The binder, a nanobody, covered a largely nonpolar patch on a DUF3224 domain-containing protein from Planctomycetota. Strands and neighbouring loops formed this surface, setting aromatic and aliphatic side chains among a few polar ones.

Target sequence: MRIQCEGWWQQEFLGKQAMEPLSLDFRDGAISGSGRDVVGPFTMTGMIREGSVAIDKQYVGQHSARYLGQFDGEGSMQGTWHIGTMTGPWMIYLRGKNAAGADVADVRIVGE

Starting binder sequence: EVQLVESGGGLVQAGGSLRLSCVASGITSPPLLMAWYRQPPGNERDWVATIFDRAIRYADSVKGRFTVSRDNAKNTLYLQMNSLEPEDTATYYCWDEENKIWGQGTLVTVSS

Predicted structure:
């Protein structure tokens, strides 16, 4: 199930940085997708298992970050990103859709 | 051991330009998050700019006049300072967030 998402991450001196666009596909607990933020384009791969979220975020041709967190079962994921010893918060809202507007109910099955 | 050495400071007339360098040594990979700070005479150290990978943020007082760049092959962070004002007079320091270290500083004096 492919979902257009809204999200951000934060670093003390850079502040909150939006991930826009952010498109994630959820299948059998697996997460895959792509997006863009102030650093550039990236891919995401990871999983949701029993509410726990683990995502490897790979900036194209650059560094990677590990996103660890929780899915609330109602359309948001949040946690901490990690790059070596550096860390900060992140949040991703699963909006089931573009102009058609999918309900939160469509996103609940990603945590099955 | 990781060390940072700033250079390029000096005396310059108002309206002039300088380029500062910060060379990192003793590192295993290019530092991902680095920053420039400055300490005016008799004052506390103030944030100037941060670079995180290729994302850059500037203090409002220097936006449009100062530019951060880096050369990862040389492990060097640069601060290009244009349209210098007497208020820019300070000792300039670079900071490595990952290793939590400061350089020794380079003095910039801007005369009227």
């Amino acid at each position: 199930m492919r979902i257009q998402c809204e999200g951000w991450w934060q670093q003390e001196f850079l502040g909150k940085q939006a991930m826009e666009p952010l498109s994630l596909d959820f299948r059998d607990g697996a997460i895959s997708g792509s997006g863009r933020d102030v650093v550039g384009p990236f891919t995401m791969t990871g999983m949701i298992r029993e509410g726990s979220v683990a995502i490897d975020k790979q900036y194209v041709g650059q560094h990677s970050a590990r996103y660890l967190g929780q899915f609330d079962g109602e359309g948001s994921m949040q946690g901490t990103w990690h790059i070596g010893t550096m860390t900060g918060p992140w949040m991703i809202y699963l909006r089931g859709k573009n102009a058609a507007g999918a309900d939160v109910a469509d996103v609940r099955i990603v945590g099955e | 051991e990781v060390q940072l050495v700033e250079s390029g400071g000096g005396l310059v007339q108002a309206g002039g330009s300088l380029r500062l360098s910060c060379v990192a040594s003793g590192i295993t990979s290019p530092p991902l998050l680095m920053a420039w700070y400055r300490q005016p005479p008799g004052n506390e150290r103030d944030w100037v700019a941060t670079i995180f990978d290729r994302a850059i943020r500037y203090a409002d007082s220097v936006k449009g006049r100062f530019t951060v760049s880096r050369d990862n092959a040389k492990n060097t962070l640069y601060l290009q300072m244009n349209s210098l004002e007497p208020e820019d007079t300070a000792t300039y320091y670079c900071w490595d967030e990952e290793n939590k270290i400061w350089g020794q500083g380079t003095l910039v004096t801007v005369s009227s």

All structures and outcomes here were computed, and none was confirmed by experiment. Residues are numbered sequentially along each chain, not by an antibody scheme. Each design was made by substitution in the best binder so far, called the template, and compared with it.

## Design 1: position 50

The first substitution was T to V at position 50, in CDR2, where the threonine rested against target F13. According to the prediction, this made the binder better at holding the target, and the design became the template. Valine kept that contact and also reached target L14. Exchanging a hydroxyl for a methyl group, with little change in shape, probably suited these two nonpolar neighbours.

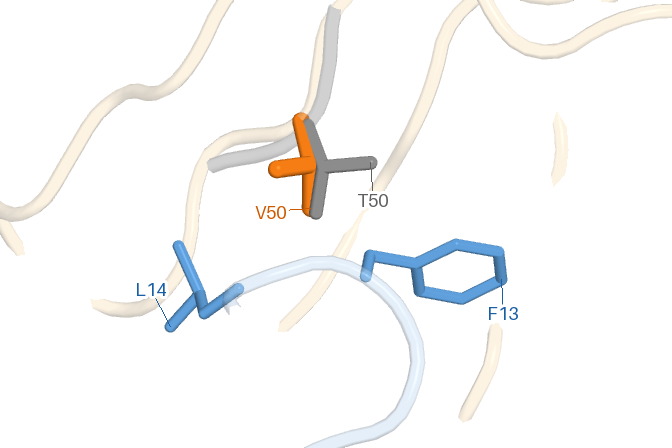
T to V at position 50, with the old side chain in gray, the new one in orange, and target F13 and L14 in blue. The close-ups each come from a single predicted structure, whose polar contacts are dashed; a bond that most other predictions lack is treated as absent in the text.

## Design 2: position 54

R to M at position 54 replaced a CDR2 arginine that hydrogen-bonded to the backbone of target V39 and lay against target Q62. The variant was predicted to bind worse, and the template stood. Methionine only grazed those residues. Its side chain cannot donate a hydrogen bond, which may explain the loss.

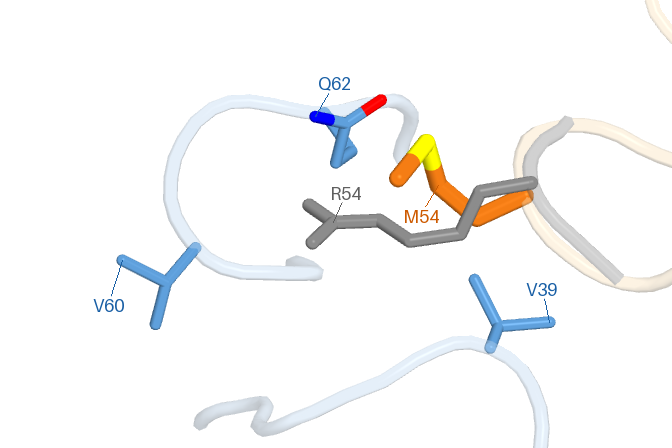
R to M at position 54, with target V39, V60 and Q62.

## Design 3: position 57

In CDR2, R to K at position 57 exchanged a residue that hydrogen-bonded to the backbone of target F13 and touched target L14. Predicted binding remained about the same, so the template kept arginine. Lysine bonded to the backbones of both residues and still touched L14, while binder F52 gained contact with target Q11. One long, positively charged donor apparently served as well as the other.

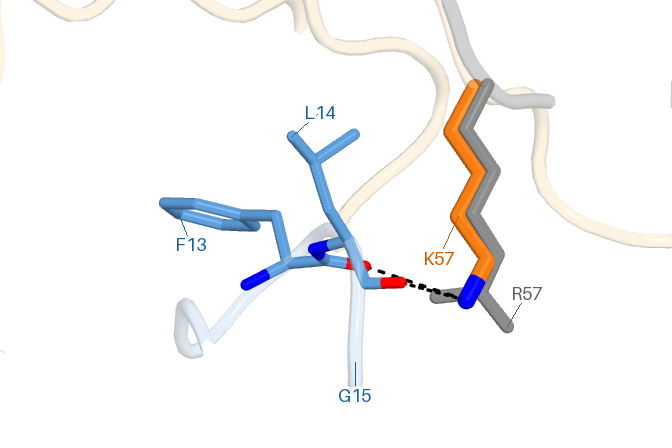
R to K at position 57, with target F13, L14 and G15.

## Design 4: positions 52 and 53

This design combined F to I at position 52 with D to L at position 53, both in CDR2. The phenylalanine had contacted target W9, L14 and I83; the aspartate had met target V39, Q62 and H63, hydrogen-bonding to the histidine. The pair produced far looser predicted binding and was discarded. The binder could not be placed reliably, leaving no new contacts to examine. Losing the aromatic ring was a plausible cause, but neither substitution was tested alone.

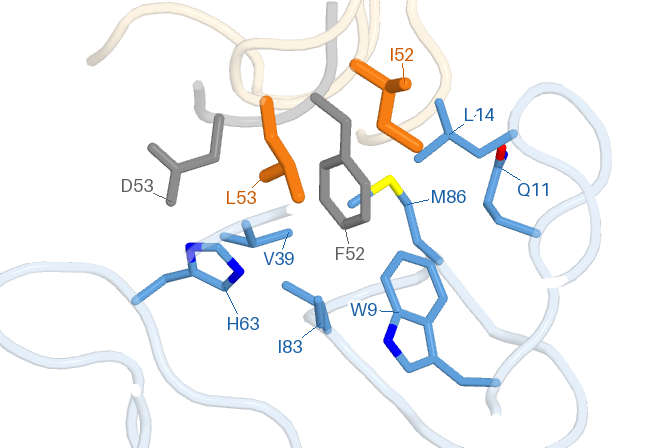
F to I at position 52 and D to L at position 53, with target residues including W9, L14, V39, H63 and I83.

## Design 5: position 33

L to F at position 33 enlarged a CDR1 side chain nestled against target Q11, F13 and M86. The prediction made this binder worse at holding the target, and leucine stayed. The ring kept those neighbours and added target L14, so the contacts alone did not explain the decline. A flat, rigid group may have fitted less comfortably than leucine.

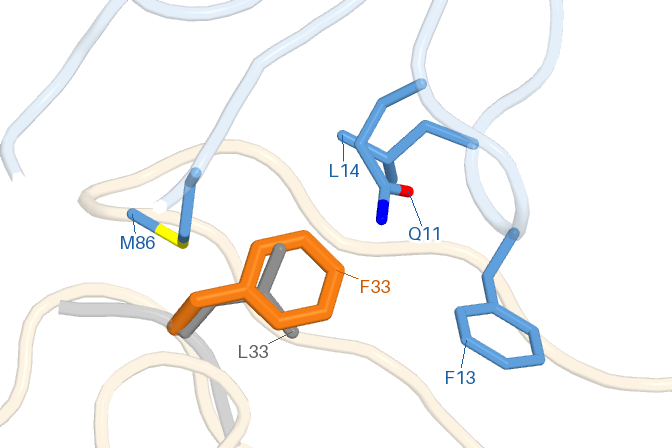
L to F at position 33, with target Q11, F13, L14 and M86.

## Design 6: positions 33 and 52

L to A at position 33 came with F to L at position 52. The original leucine touched target Q11, F13 and M86, and the phenylalanine touched target W9, L14 and I83. The variant was expected to bind worse and was not kept. Alanine reached only target M86, while the new leucine lost target I83. Both smaller side chains covered less of the surface, and either could have been responsible.

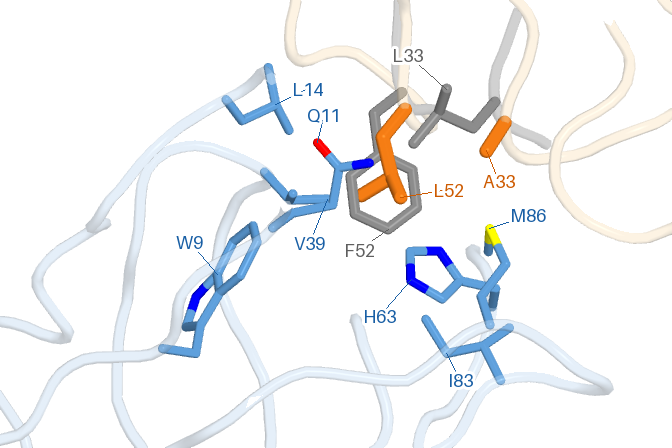
L to A at position 33 and F to L at position 52, with target residues including W9, Q11, L14, I83 and M86.

## Design 7: positions 54 and 98

R to V at position 54 was paired with E to F at position 98, in CDR3. The arginine had bonded to the backbone of target V39 and touched target Q62; the glutamate had made a backbone hydrogen bond with target T85 and leaned on target M86. Modelled binding deteriorated sharply, and the template was unchanged. No dependable arrangement of the complex emerged. Replacing two charged residues with nonpolar ones may have disrupted polar interactions, though their separate effects were unknown.

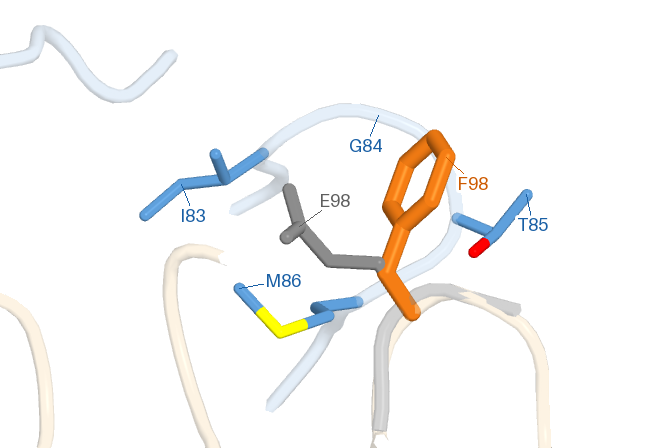
E to F at position 98, with target I83, G84, T85 and M86.

## Design 8: positions 52 and 55

Within CDR2, F to V at position 52 removed the ring beside target W9, L14 and I83, and A to Y at position 55 enlarged a residue touching target V38. Together they produced much looser computed binding and were dropped. The binder's placement became uncertain. A gap at position 52, crowding at position 55, or both could have accounted for this.

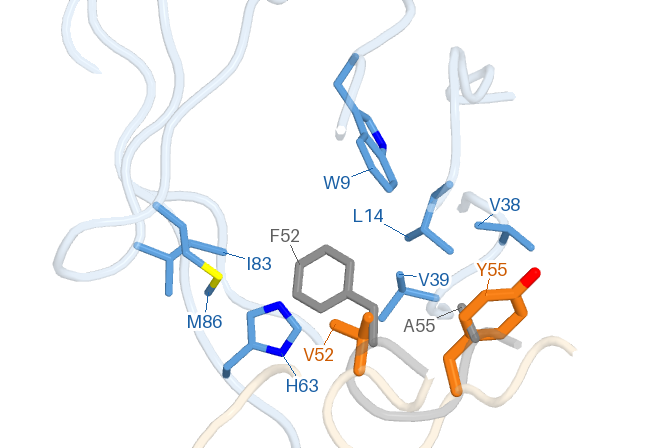
F to V at position 52 and A to Y at position 55, with target residues including W9, L14, V38 and I83.

## Design 9: position 33

L to E at position 33 put an acidic group where leucine met target Q11, F13 and M86. According to the prediction, the binder became far worse at holding the target, so leucine remained. There was no trustworthy bound structure to inspect. A likely reason was the cost of stripping water from a carboxylate among neighbours that offered no opposite charge.

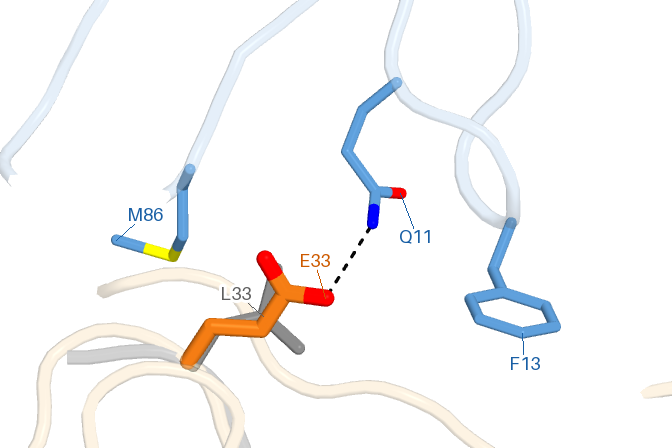
L to E at position 33, with target Q11, F13 and M86.

## Design 10: position 55

A to S at position 55 added a hydroxyl to the small side chain resting on target V38. The variant was predicted to bind far worse and was set aside. It had no well-defined position on the target. A polar group may have been poorly tolerated against valine, although no contacts were available to explain so large an effect.

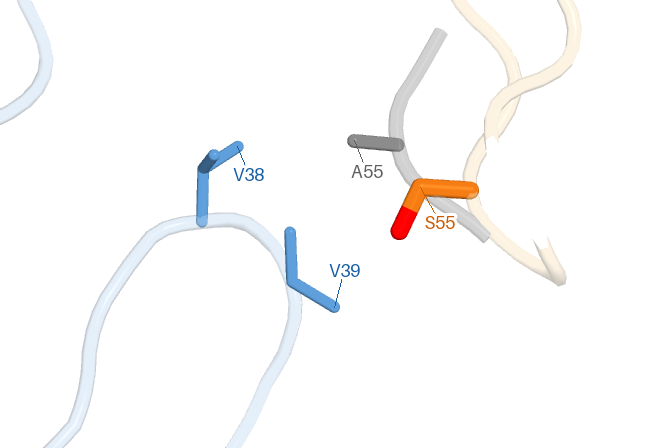
A to S at position 55, with target V38 and V39.

## Design 11: positions 32 and 53

L to V at position 32, in CDR1, accompanied D to I at position 53. The leucine had touched target H63, I83 and M86; the aspartate had touched target V39, Q62 and H63, with a hydrogen bond to the last. Predicted binding improved, and both substitutions entered the template.

Valine kept leucine's partners, while isoleucine gave up the hydrogen bond and added target Y59. Binder P30 gained a backbone hydrogen bond to target H63, and binder F52 and A55 reached target V39, though binder V50 lost target L14. The loops seemed to settle into better nonpolar packing, but neither substitution could be credited alone.

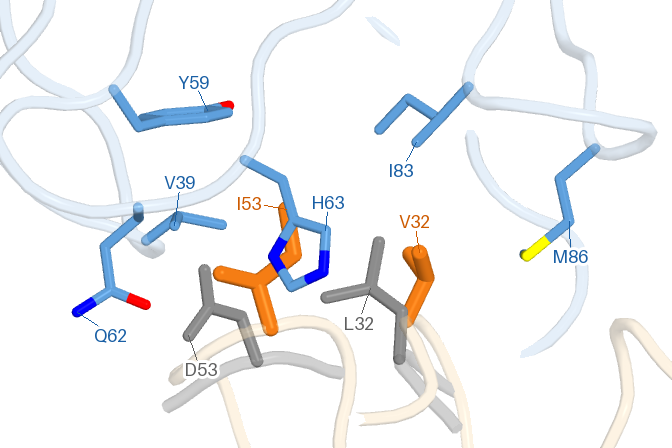
L to V at position 32 and D to I at position 53, with target V39, Y59, Q62, H63, I83 and M86.

## Design 12: position 32

V to E at position 32 introduced a charge where valine lay against target H63, I83 and M86. This produced far looser modelled binding, and the template kept valine. Glutamate hydrogen-bonded to target H63 and still touched I83, but lost M86. Binder P30 lost its bond to target H63, and binder I53 and R54 parted from target H63 and Q62, respectively.

New contacts appeared outside the patch: binder I56 met target V110, and binder K63 formed a salt bridge with target D106. Accommodating the charge had probably shifted the binder, at a cost these interactions did not repay.

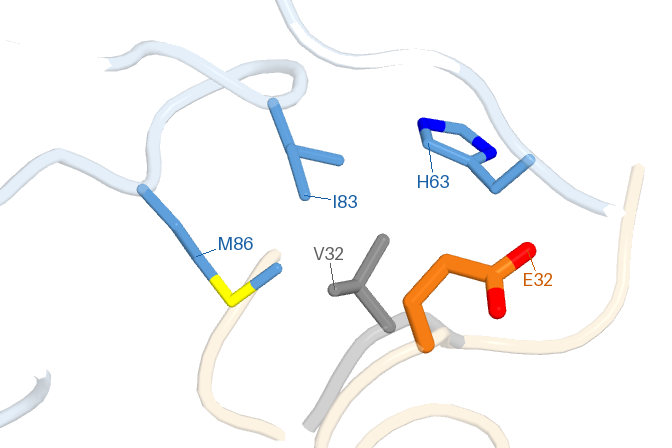
V to E at position 32, with the old binder laid onto the new pose beside target H63, I83 and M86.

## Design 13: position 32

V to A at position 32 trimmed the same side chain beside target H63, I83 and M86. By the prediction, the binder became better at holding the target, and alanine was carried forward. It touched only target H63, so added contact was not the explanation. A small residue may have let the surrounding loop sit with less strain.

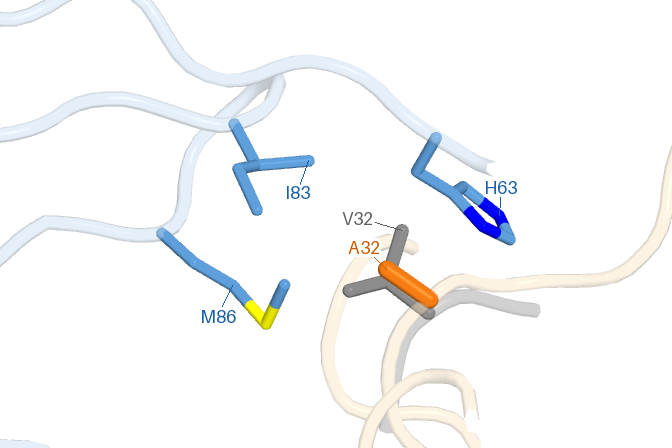
V to A at position 32, with target H63, I83 and M86.

## Design 14: position 53

I to H at position 53 placed an imidazole where isoleucine contacted target V39, Y59, Q62 and H63. The variant was expected to bind much worse, and isoleucine was retained. No reliable binding geometry was found. The flat, polar ring was presumably a poor replacement for a branched hydrocarbon between these residues.

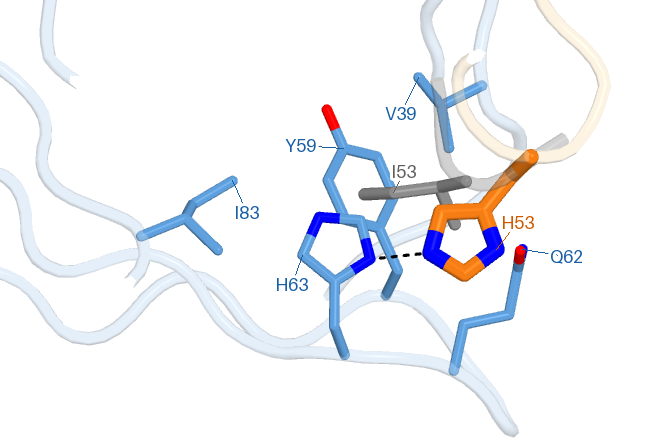
I to H at position 53, with target V39, Y59, Q62, H63 and I83.

## Design 15: position 33

L to Y at position 33 again replaced the leucine adjoining target Q11, F13 and M86. Computed binding deteriorated greatly, and the template stood. Tyrosine kept the same partners, binder A32 gained a backbone hydrogen bond to target H63, and binder F52 reached target W81. However, binder Y37 lost target F13, binder E98 lost its backbone bond to target T85, and binder E97 drew away from target E12. These mixed changes gave no clear explanation, though, as with phenylalanine, the ring may have been too bulky.

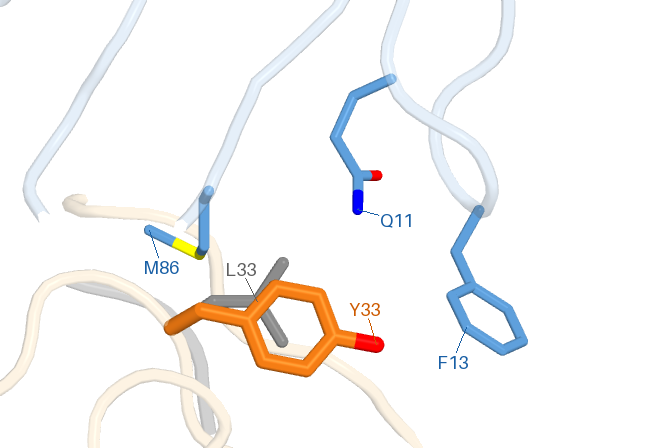
L to Y at position 33, with target Q11, F13 and M86.

## Design 16: positions 57 and 97

R to K at position 57 returned alongside E to G at position 97, in CDR3. The arginine bonded to the backbone of target F13; the glutamate touched target M86 and lay near the like charge of target E12. The pair produced tighter predicted binding and joined the template.

Lysine kept the bond and touched target L14, while glycine scarcely met target M86. Binder F52 gained target Q11 and W81, and binder W95 replaced binder Y37 against target F13. Binder L33 lost target Q11, and binder E98 lost its bond to target T85. Because lysine alone had made little difference earlier, relief of charge repulsion was a plausible reason, although glycine was never tested alone and the template had since changed.

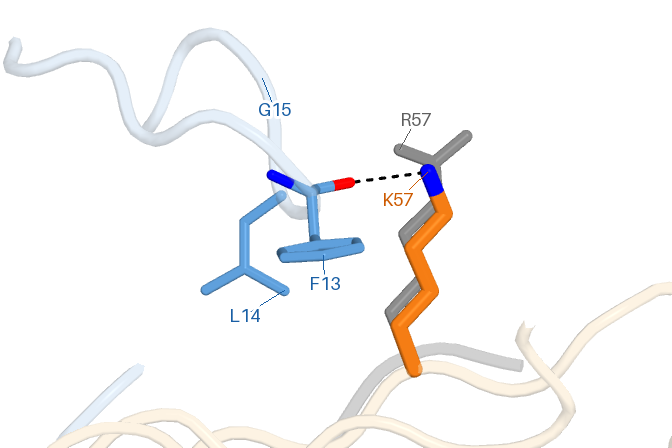
R to K at position 57, with target F13, L14 and G15.

## Design 17: positions 54 and 55

R to V at position 54 was combined with A to F at position 55. By now the arginine touched only target Q62, and the alanine lay on target V38 and V39. The variant was predicted to bind worse and was not adopted. Both new residues kept those contacts, and phenylalanine added target L14, so the contacts left the result unexplained. Branching at one position or bulk at the other may have strained CDR2.

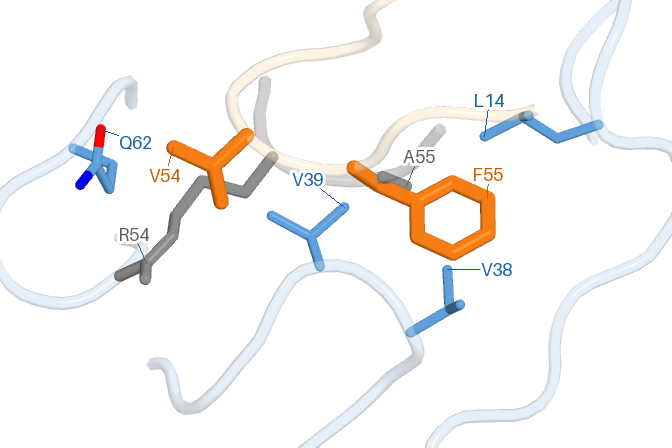
R to V at position 54 and A to F at position 55, with target L14, V38, V39 and Q62.

## Design 18: position 33

L to V at position 33 shortened the side chain spanning target F13 and M86. Relative to the template, predicted binding deteriorated steeply, and leucine stayed. Valine touched only target M86, while binder R54 gained target V39. Like alanine before it, valine was probably too short to reach target F13.

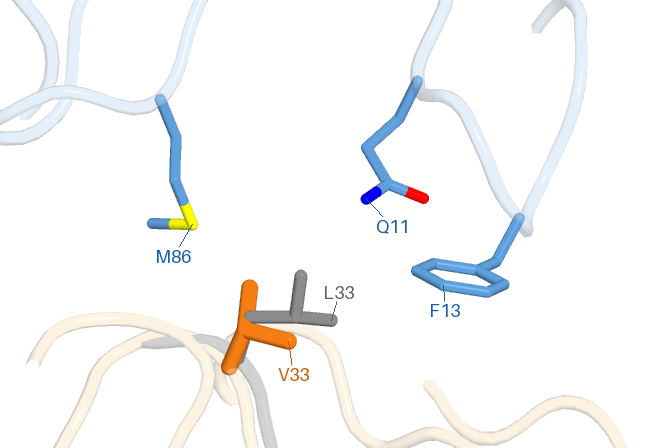
L to V at position 33, with target Q11, F13 and M86.

## What the target asked of a binder

Design 16 was the best overall, with far better predicted binding than the starting nanobody. It carried L to A at position 32, T to V at position 50, D to I at position 53, R to K at position 57 and E to G at position 97, and its interface was modelled with confidence.

Final binder sequence: EVQLVESGGGLVQAGGSLRLSCVASGITSPPALMAWYRQPPGNERDWVAVIFIRAIKYADSVKGRFTVSRDNAKNTLYLQMNSLEPEDTATYYCWDGENKIWGQGTLVTVSS

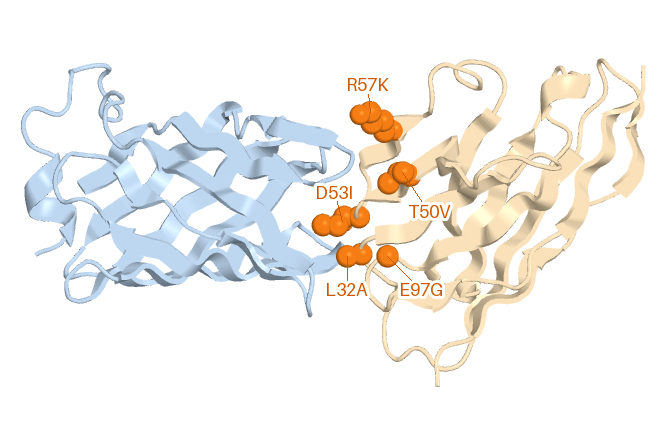
The whole final complex, with the target in pale blue, the binder in pale orange, and side chains that differ from the start as orange spheres.

The predictions favored a closely fitted nonpolar interface built mainly from CDR2 and CDR1. Binder F52 spanned target W9, Q11, L14, V39, W81 and I83; every design lacking it fared worse, though each carried a second substitution. Beside it, the preferred residues were isoleucine at position 53, against target V39, Y59, Q62 and H63, and alanine at positions 32 and 55. Binder L33, W47, V50 and W95 gathered around target F13, and leucine at position 33 outperformed shorter, aromatic and acidic replacements.

Among the polar residues, the predictions favored keeping arginine at position 54, a donor such as lysine at position 57 for the backbone of target F13, and probably no negative charge at position 97 near target E12. They argued against acids at positions 32 and 33, histidine at position 53 and serine at position 55, and against adding bulk at position 33, and perhaps 55, merely to touch more of the target.